Reshaping a minibinder against a bacterial aspartic protease

Our target is a retroviral-like aspartic protease family protein from a Phycisphaerae bacterium: MGHIYADVTIRSAVGSKKAWTGRMLVDTGATDTFVPAGVLRKLGIKPVGRRGYEMADGTEHVLPFGVGVIEIHGEITGGSLVFAGEQDEPLLGVTVLESVGFWVDPRGERLIPRPPKLK

We start from this 74-residue minibinder: RIRRLPPNPLADFLQTAAALRRFMRDEFRRFLRRVRRNGPSREDIREFLKLVRGARRFFRNLLRDFLRALEARQ

Structure prediction before any mutation:
């Protein structure tokens, strides 16, 4: 209770037949989105850079990242995806979450769409 | 909890921005090939525009995080 999950679909390109759909823990304390490396490899998402991280347990890692298509509730973005360990829980970070136009409910129980911008 | 180690924020921003730019260029080319092969479709156009909007938001967040990192170092 108190943890939020989202059903996320990831592809290497719009219209690609290969897709991964799974539940991702919404982690508002994480800037980046983390996906087990095997998932990204099977989709054909290639590493295009590397970034260093300090994990919640204090350990330090340098991890590759790539870019892919990420879909949540019919909204689509292109965003970076970090190649995480095979046993790591997939984590949905703030930059991807906000780019598809969702917010966390203030009680932390669900995702809610952003209101339309006012002029 | 999980945070980026304090690398060169400019290099990190430029690396990620360049990766996103290349990705969007490739997606645009893919979209144009579909239009040439099959003609424009309302669904293909709508889906591509969704991607563009999302990628623009992602870039804005990337830029925001970079600028905040610069402010924190002053």
């Amino acid at each position: 209770m108190g943890h939020i999950y989202a059903d996320v679909t990831i592809r290497s390109a719009v219209g690609s037949k290969k897709a991964w759909t799974g539940r991702m823990l919404v982690d508002t304390g994480a800037t980046d989105t983390f996906v087990p490396a095997g998932v990204l490899r099977k989709l054909g998402i290639k590493p295009v850079g590397r970034r260093g991280y300090e994990m919640a347990d204090g350990t330090e890692h340098v991890l590759p990242f790539g870019v892919g298509v990420i879909e949540i509730h019919g909204e689509i973005t292109g965003g970076s995806l970090v190649f995480a360990g095979e046993q790591d829980e997939p984590l949905l970070g703030v930059t991807v979450l906000e780019s598809v136009g969702f917010w966390v409910d203030p009680r932390g129980e669900r995702l809610i769409p952003r209101p339309p911008k006012l002029k | 909890r999980i945070r980026r180690l304090p690398p060169n924020p400019l290099a990190d921003f430029l690396q990620t921005a360049a990766a996103l730019r290349r990705f969007m260029r490739d997606e645009f080319r893919r979209f144009l090939r579909r239009v040439r092969r099959n003609g424009p479709s309302r669904e293909d156009i709508r889906e591509f525009l969704k991607l563009v909007r999302g990628a623009r938001r992602f870039f804005r967040n990337l830029l925001r995080d970079f600028l905040r990192a610069l402010e924190a170092r002053q």

The binder's N-terminal loop pairs with the target strand around G52 to E54. Its first helix crosses target V48, F65 and V67 to reach the loop at A13 and V14, and its second follows the strand from E75 to S80 toward the helix bearing T95 and S99. All structures here are modelled, and the effect of every edit is computed rather than measured. Edits are always to the binder, and each trial is compared with the current lead, initially the starting design.

We begin with D12H/F23V/D65I, and predicted affinity falls sharply. Binder F23 lies against target V67, G68 and V69, whereas the smaller valine touches V67 and G78. Histidine trades the salt bridge to target R51 for a hydrogen bond to D32, and isoleucine rests on target T31. Lost aromatic packing may matter, but the edits cannot be separated.

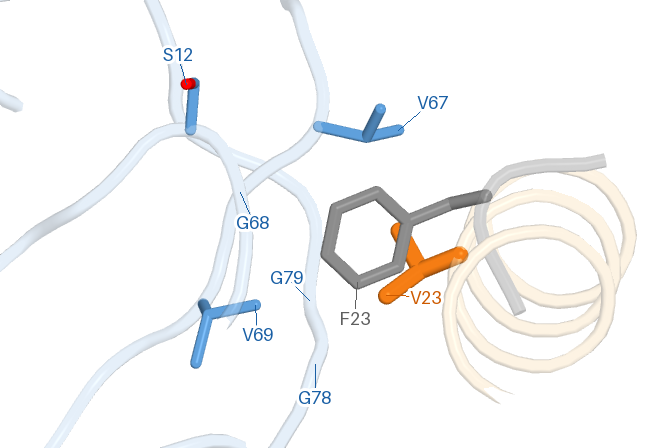
F23V near target V67, G68, V69 and G78, with the old side chain gray, the new one orange and target residues blue. In every panel, a dashed line is a polar contact in that particular model; the description keeps to bonds found in a majority of the models.

Next, R3Y/T16L/K50S is predicted to bind more weakly. Tyrosine keeps the backbone pairing with target E54. Leucine contacts target F65 and S80 but cannot make threonine's hydrogen bond to R51, and serine gives up lysine's bond to the target G74 backbone. These polar losses may together explain the decline.

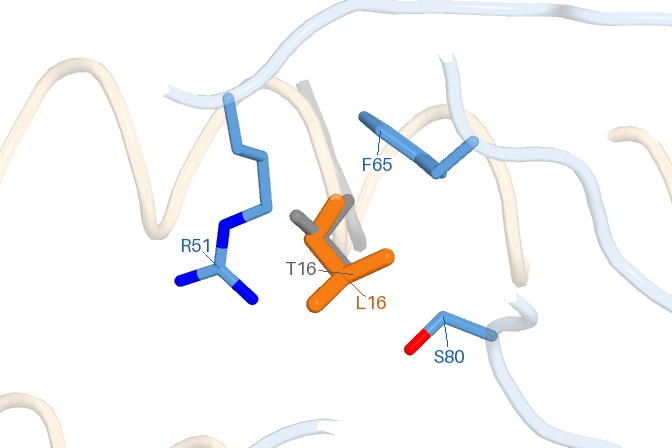
T16L with target R51, F65 and S80.

With L62E, predicted affinity is essentially unchanged. The second-helix leucine has no consistent target contact, while glutamate forms a salt bridge with target R51. It also approaches the negative target D32, and binder D12 loses its own bridge to R51, so gains and costs may cancel.

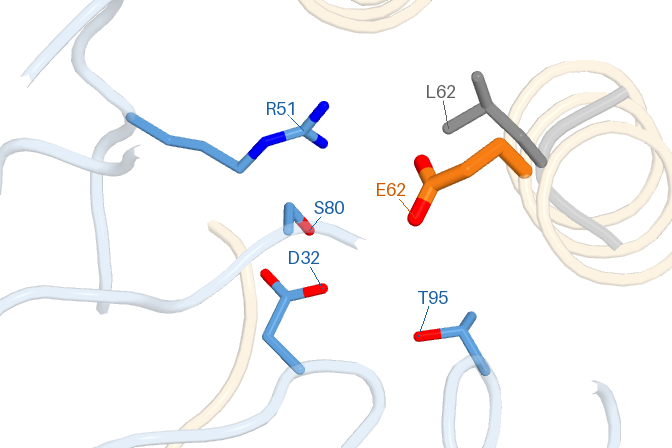
L62E with target D32, R51, S80 and T95.

Q15F/R30I/G54L is predicted to destabilize the complex severely. No reliable bound structure emerges, leaving only the old contacts to reason from. Binder Q15 bonds to the target R50 backbone, R30 touches target A13, and G54 hydrogen-bonds through its backbone to target T77. Leucine might crowd that close approach, though this is not tested alone.

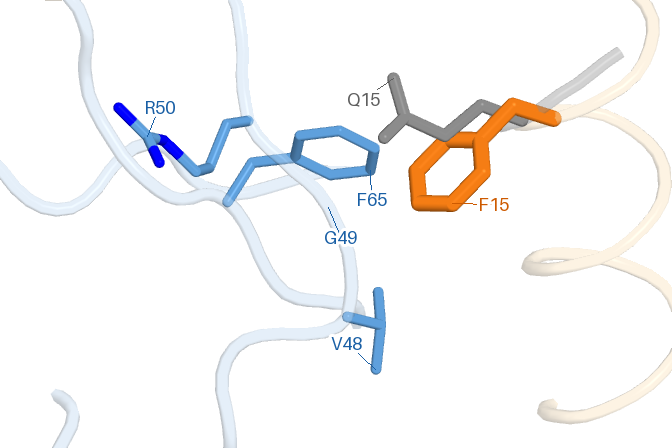
Q15F, laid onto the earlier design's pose, with target V48, G49, R50 and F65.

For L20T/E47D/F58H, predicted affinity is far lower. Binder F58 spreads across target G79, S80, T95, V96 and S99, and histidine replaces that packing with a hydrogen bond to S99. Position 20 loses its faint contact, and position 47 moves from target V14 to I76. Making the broad contact at 58 polar is a plausible, unproven cause.

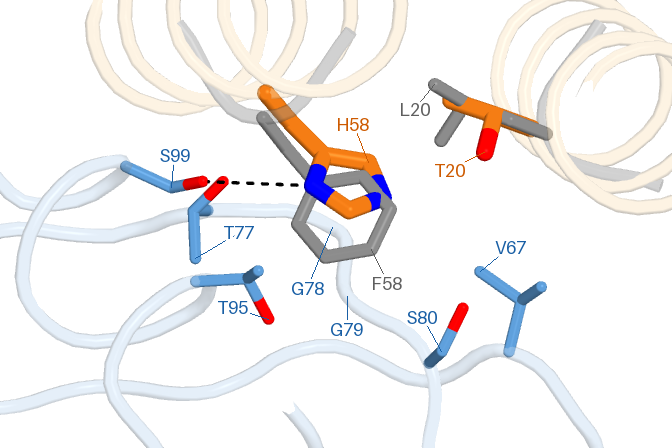
F58H and L20T with target V67, G79, S80, T95 and S99.

Q15M leaves predicted affinity about level. Methionine retains glutamine's packing against target G49 and F65 but drops the hydrogen bond to the R50 backbone, which suggests that bond is dispensable when the packing survives.

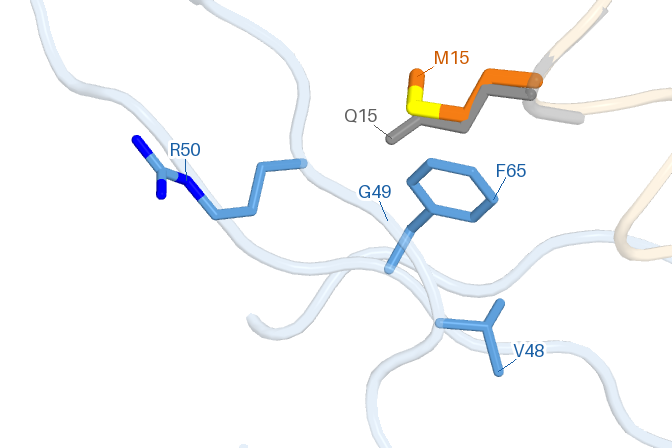
Q15M with target V48, G49, R50 and F65.

L20Y also makes little difference to predicted affinity. Leucine only grazes target V67 and G78, while tyrosine settles against both and bonds to the G78 backbone. Binder G54 meanwhile loses its bond to target T77, perhaps offsetting the gain.

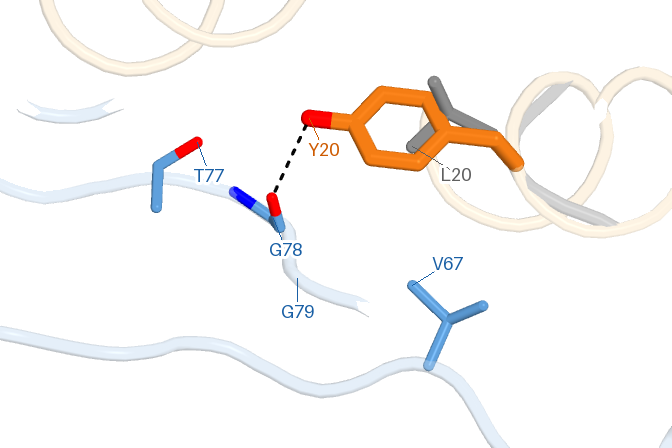
L20Y with target V67, T77, G78 and G79.

R4S/F23H/R57W is predicted to bind much more weakly. Serine forfeits the salt bridge to target D32, though it bonds to the E54 backbone, and binder R3 loses its pairing with that residue. Histidine no longer reaches target V69, and tryptophan adds contact with target R114. Both a disturbed loop and a more polar position 23 could contribute.

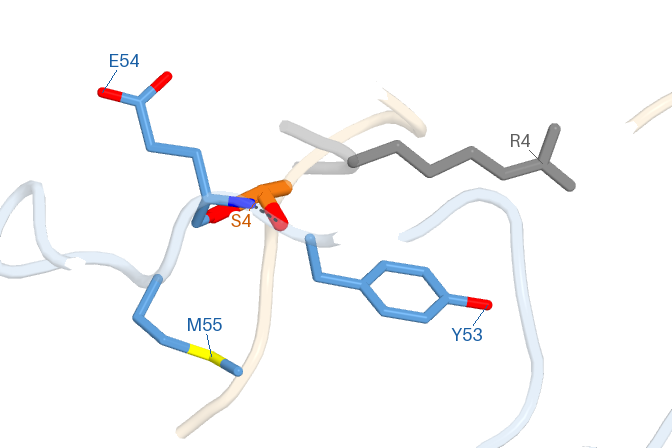
R4S, with the old binder laid onto the new pose, near target Y53, E54 and M55.

After D65A, predicted affinity holds steady. The aspartate merely brushes target T31 and T95, and alanine still brushes T31. Binder D12 loses its salt bridge to target R51 here without evident cost.

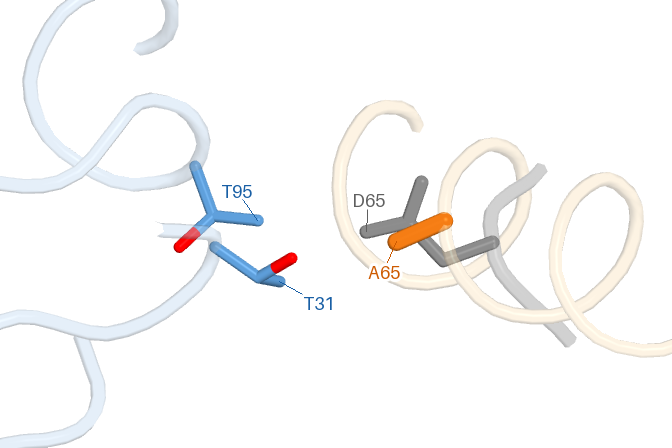
D65A with target T31 and T95.

R64F is predicted to bind about as tightly as the current lead. Arginine's salt bridge to target E98 disappears, and phenylalanine finds no lasting partner. The bridge seems to contribute little, as is common when water competes for charged groups.

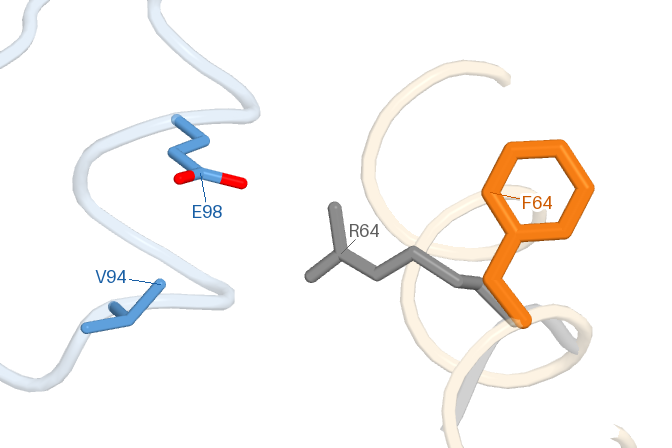
R64F with target V94 and E98.

With A19L, predicted affinity decreases steeply. Alanine sits against target V48, and leucine reaches F65 as well. Yet binder Q15 loses its contacts with target G49 and R50, and binder T16 leaves F65. The likely reading is that the larger side chain wedges this part of the first helix away from the target.

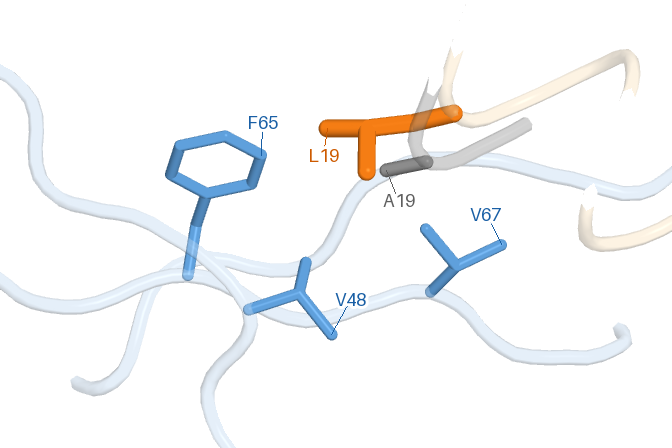
A19L with target V48, F65 and V67.

T16Q has no appreciable effect on predicted affinity. Glutamine gives up threonine's hydrogen bond to target R51 but lies against R51 and F65 and bonds to S80. One polar contact apparently substitutes for another.

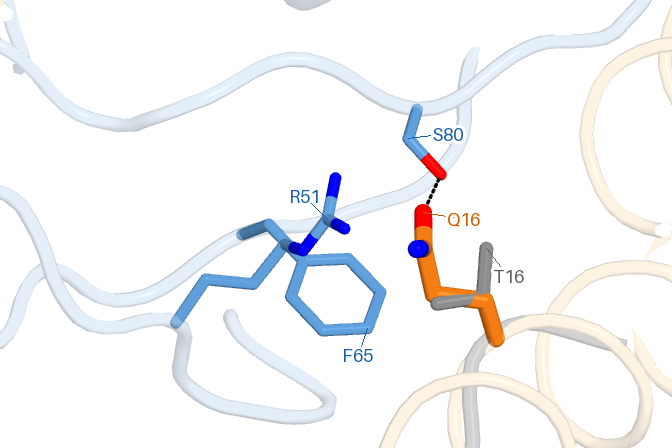
T16Q with target R51, F65 and S80.

Predicted affinity is likewise unmoved by R3E, despite the charge reversal. Glutamate comes close to the similarly charged target E54, but the backbone hydrogen bond between them persists. This position appears to work mainly through its main chain.

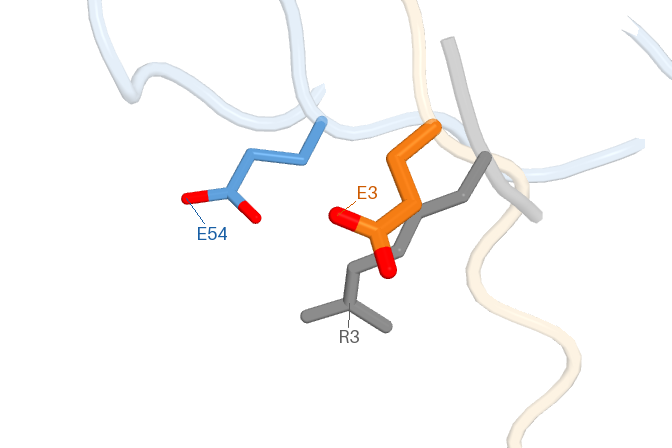
R3E with target E54.

N61L is predicted to stabilize the complex. Asparagine touches target T95 and bonds to its backbone. Leucine sacrifices that bond but fits against T95, E98 and S99 on the target helix. Even polar residues offer carbon surfaces, and covering these with a nonpolar side chain probably outweighs the lost bond. This variant becomes the current lead, and L61 is carried forward.

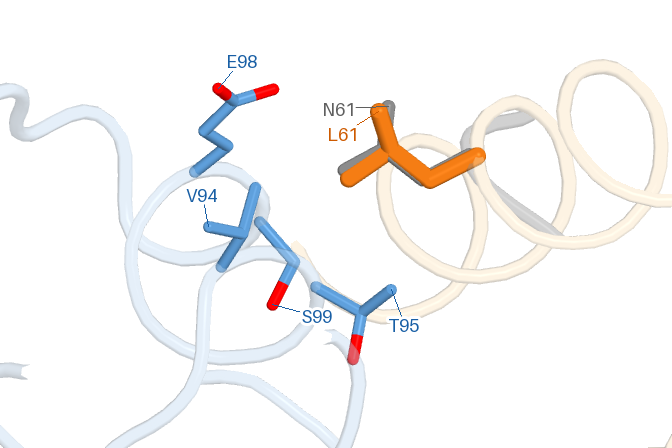
N61L with target V94, T95, E98 and S99.

On that background, T16V/R22Y/E27K lowers predicted affinity greatly. Valine stays against target F65 but cannot hydrogen-bond to R51, and tyrosine loses arginine's faint touch on target V48. Lysine exchanges glutamate's bond to the target V14 backbone for one to S12, while binder E47 loses V14 too. A looser hold on this loop may be partly responsible.

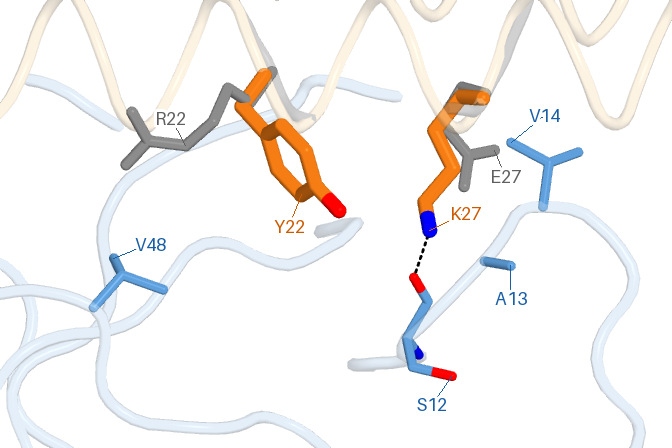
E27K and R22Y with target S12, A13, V14 and V48.

For D12W, predicted affinity falls. Tryptophan lies against target R51 in place of aspartate's salt bridge. That bridge has vanished harmlessly in earlier trials, so its loss is an incomplete explanation, and the bulky ring may itself be unwelcome.

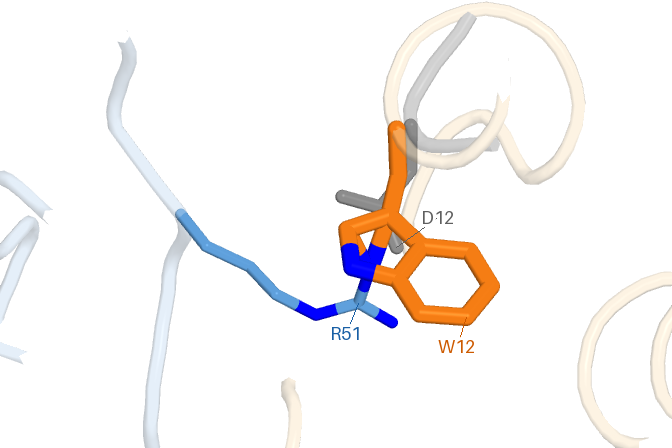
D12W with target R51.

R22I/R57G/F58T is predicted to bind far more weakly, and the complex cannot be modelled with confidence. Binder R22 has little contact to lose, but the other edits remove R57's contact with target S99 and F58's broad aromatic surface. Glycine and threonine also favor helices less, so both packing and helix stability may suffer.

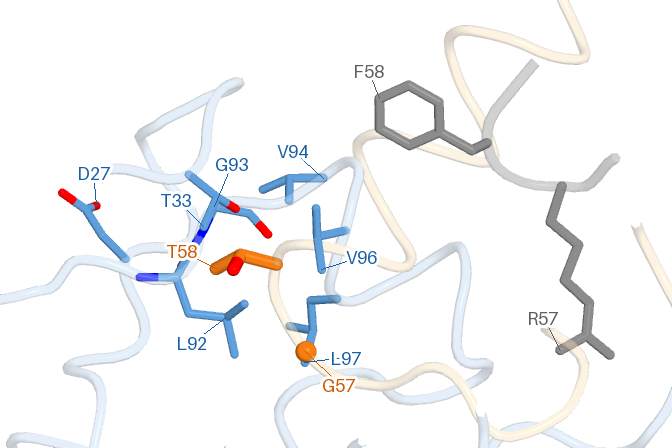
F58T and R57G, laid onto the earlier design's pose, with target T33, L92, V94, V96 and L97.

R1H leaves predicted affinity much as it was. Arginine's backbone pairs with target A56, whereas histidine only skims E54, M55 and A56. The very tip of the binder seems to matter little.

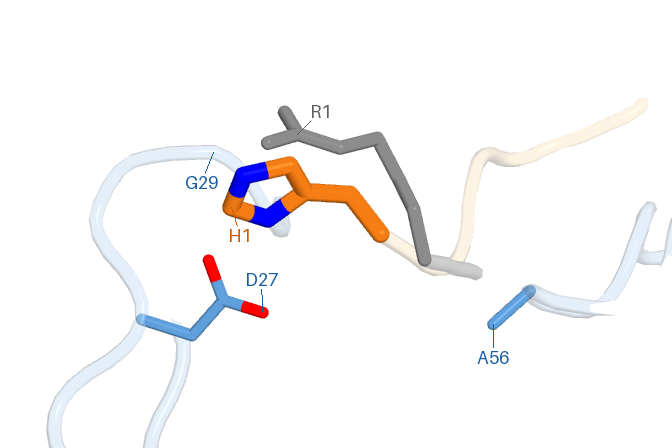
R1H with target D27, G29 and A56.

With R4K/P6I/D65E, predicted affinity rises. Lysine preserves arginine's salt bridge to target D32 and its packing on R51 and Y53. Neither proline nor isoleucine holds a target contact at position 6, and glutamate only grazes target T31. Binder R3 gains packing against target E54, but these small shifts do not explain the improvement or single out an edit. All three are kept.

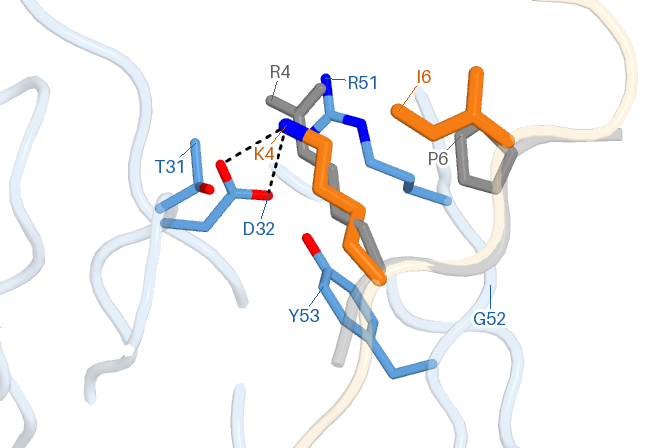
R4K and P6I with target T31, D32, R51, G52 and Y53.

The best design overall carries R4K/P6I/N61L/D65E and is predicted to bind more tightly than the starting design: RIRKLIPNPLADFLQTAAALRRFMRDEFRRFLRRVRRNGPSREDIREFLKLVRGARRFFRLLLREFLRALEARQ

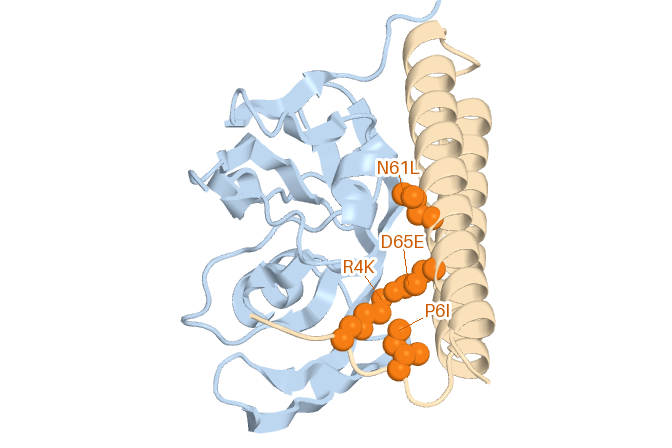
The whole final complex, with the target pale blue, the binder pale orange and the side chains that differ from the start as orange spheres.

So what does this target want? The predictions favor an N-terminal loop that pairs its backbone with target G52 and E54, with nonpolar binder I2 and L5 alongside and a positive residue at 4 facing target D32. On the first helix, they favor a small residue at 19 against target V48, aspartate over tryptophan at 12, and a polar side chain at 16. On the second, leucine at 61 against the target helix is the best-supported gain.

The predictions also favor keeping binder F23 over target V67 to V69, F58 between the target's strand and helix, E27 by target V14, and G54 close to target T77, although these were changed only alongside other edits. Binder positions 1, 3, 15, 20, 62, 64 and 65 each tolerate a substitution. The things to avoid are bulk where the helices lie close, smaller or more polar replacements for the phenylalanines, and the assumption that an added hydrogen bond or salt bridge must raise predicted affinity.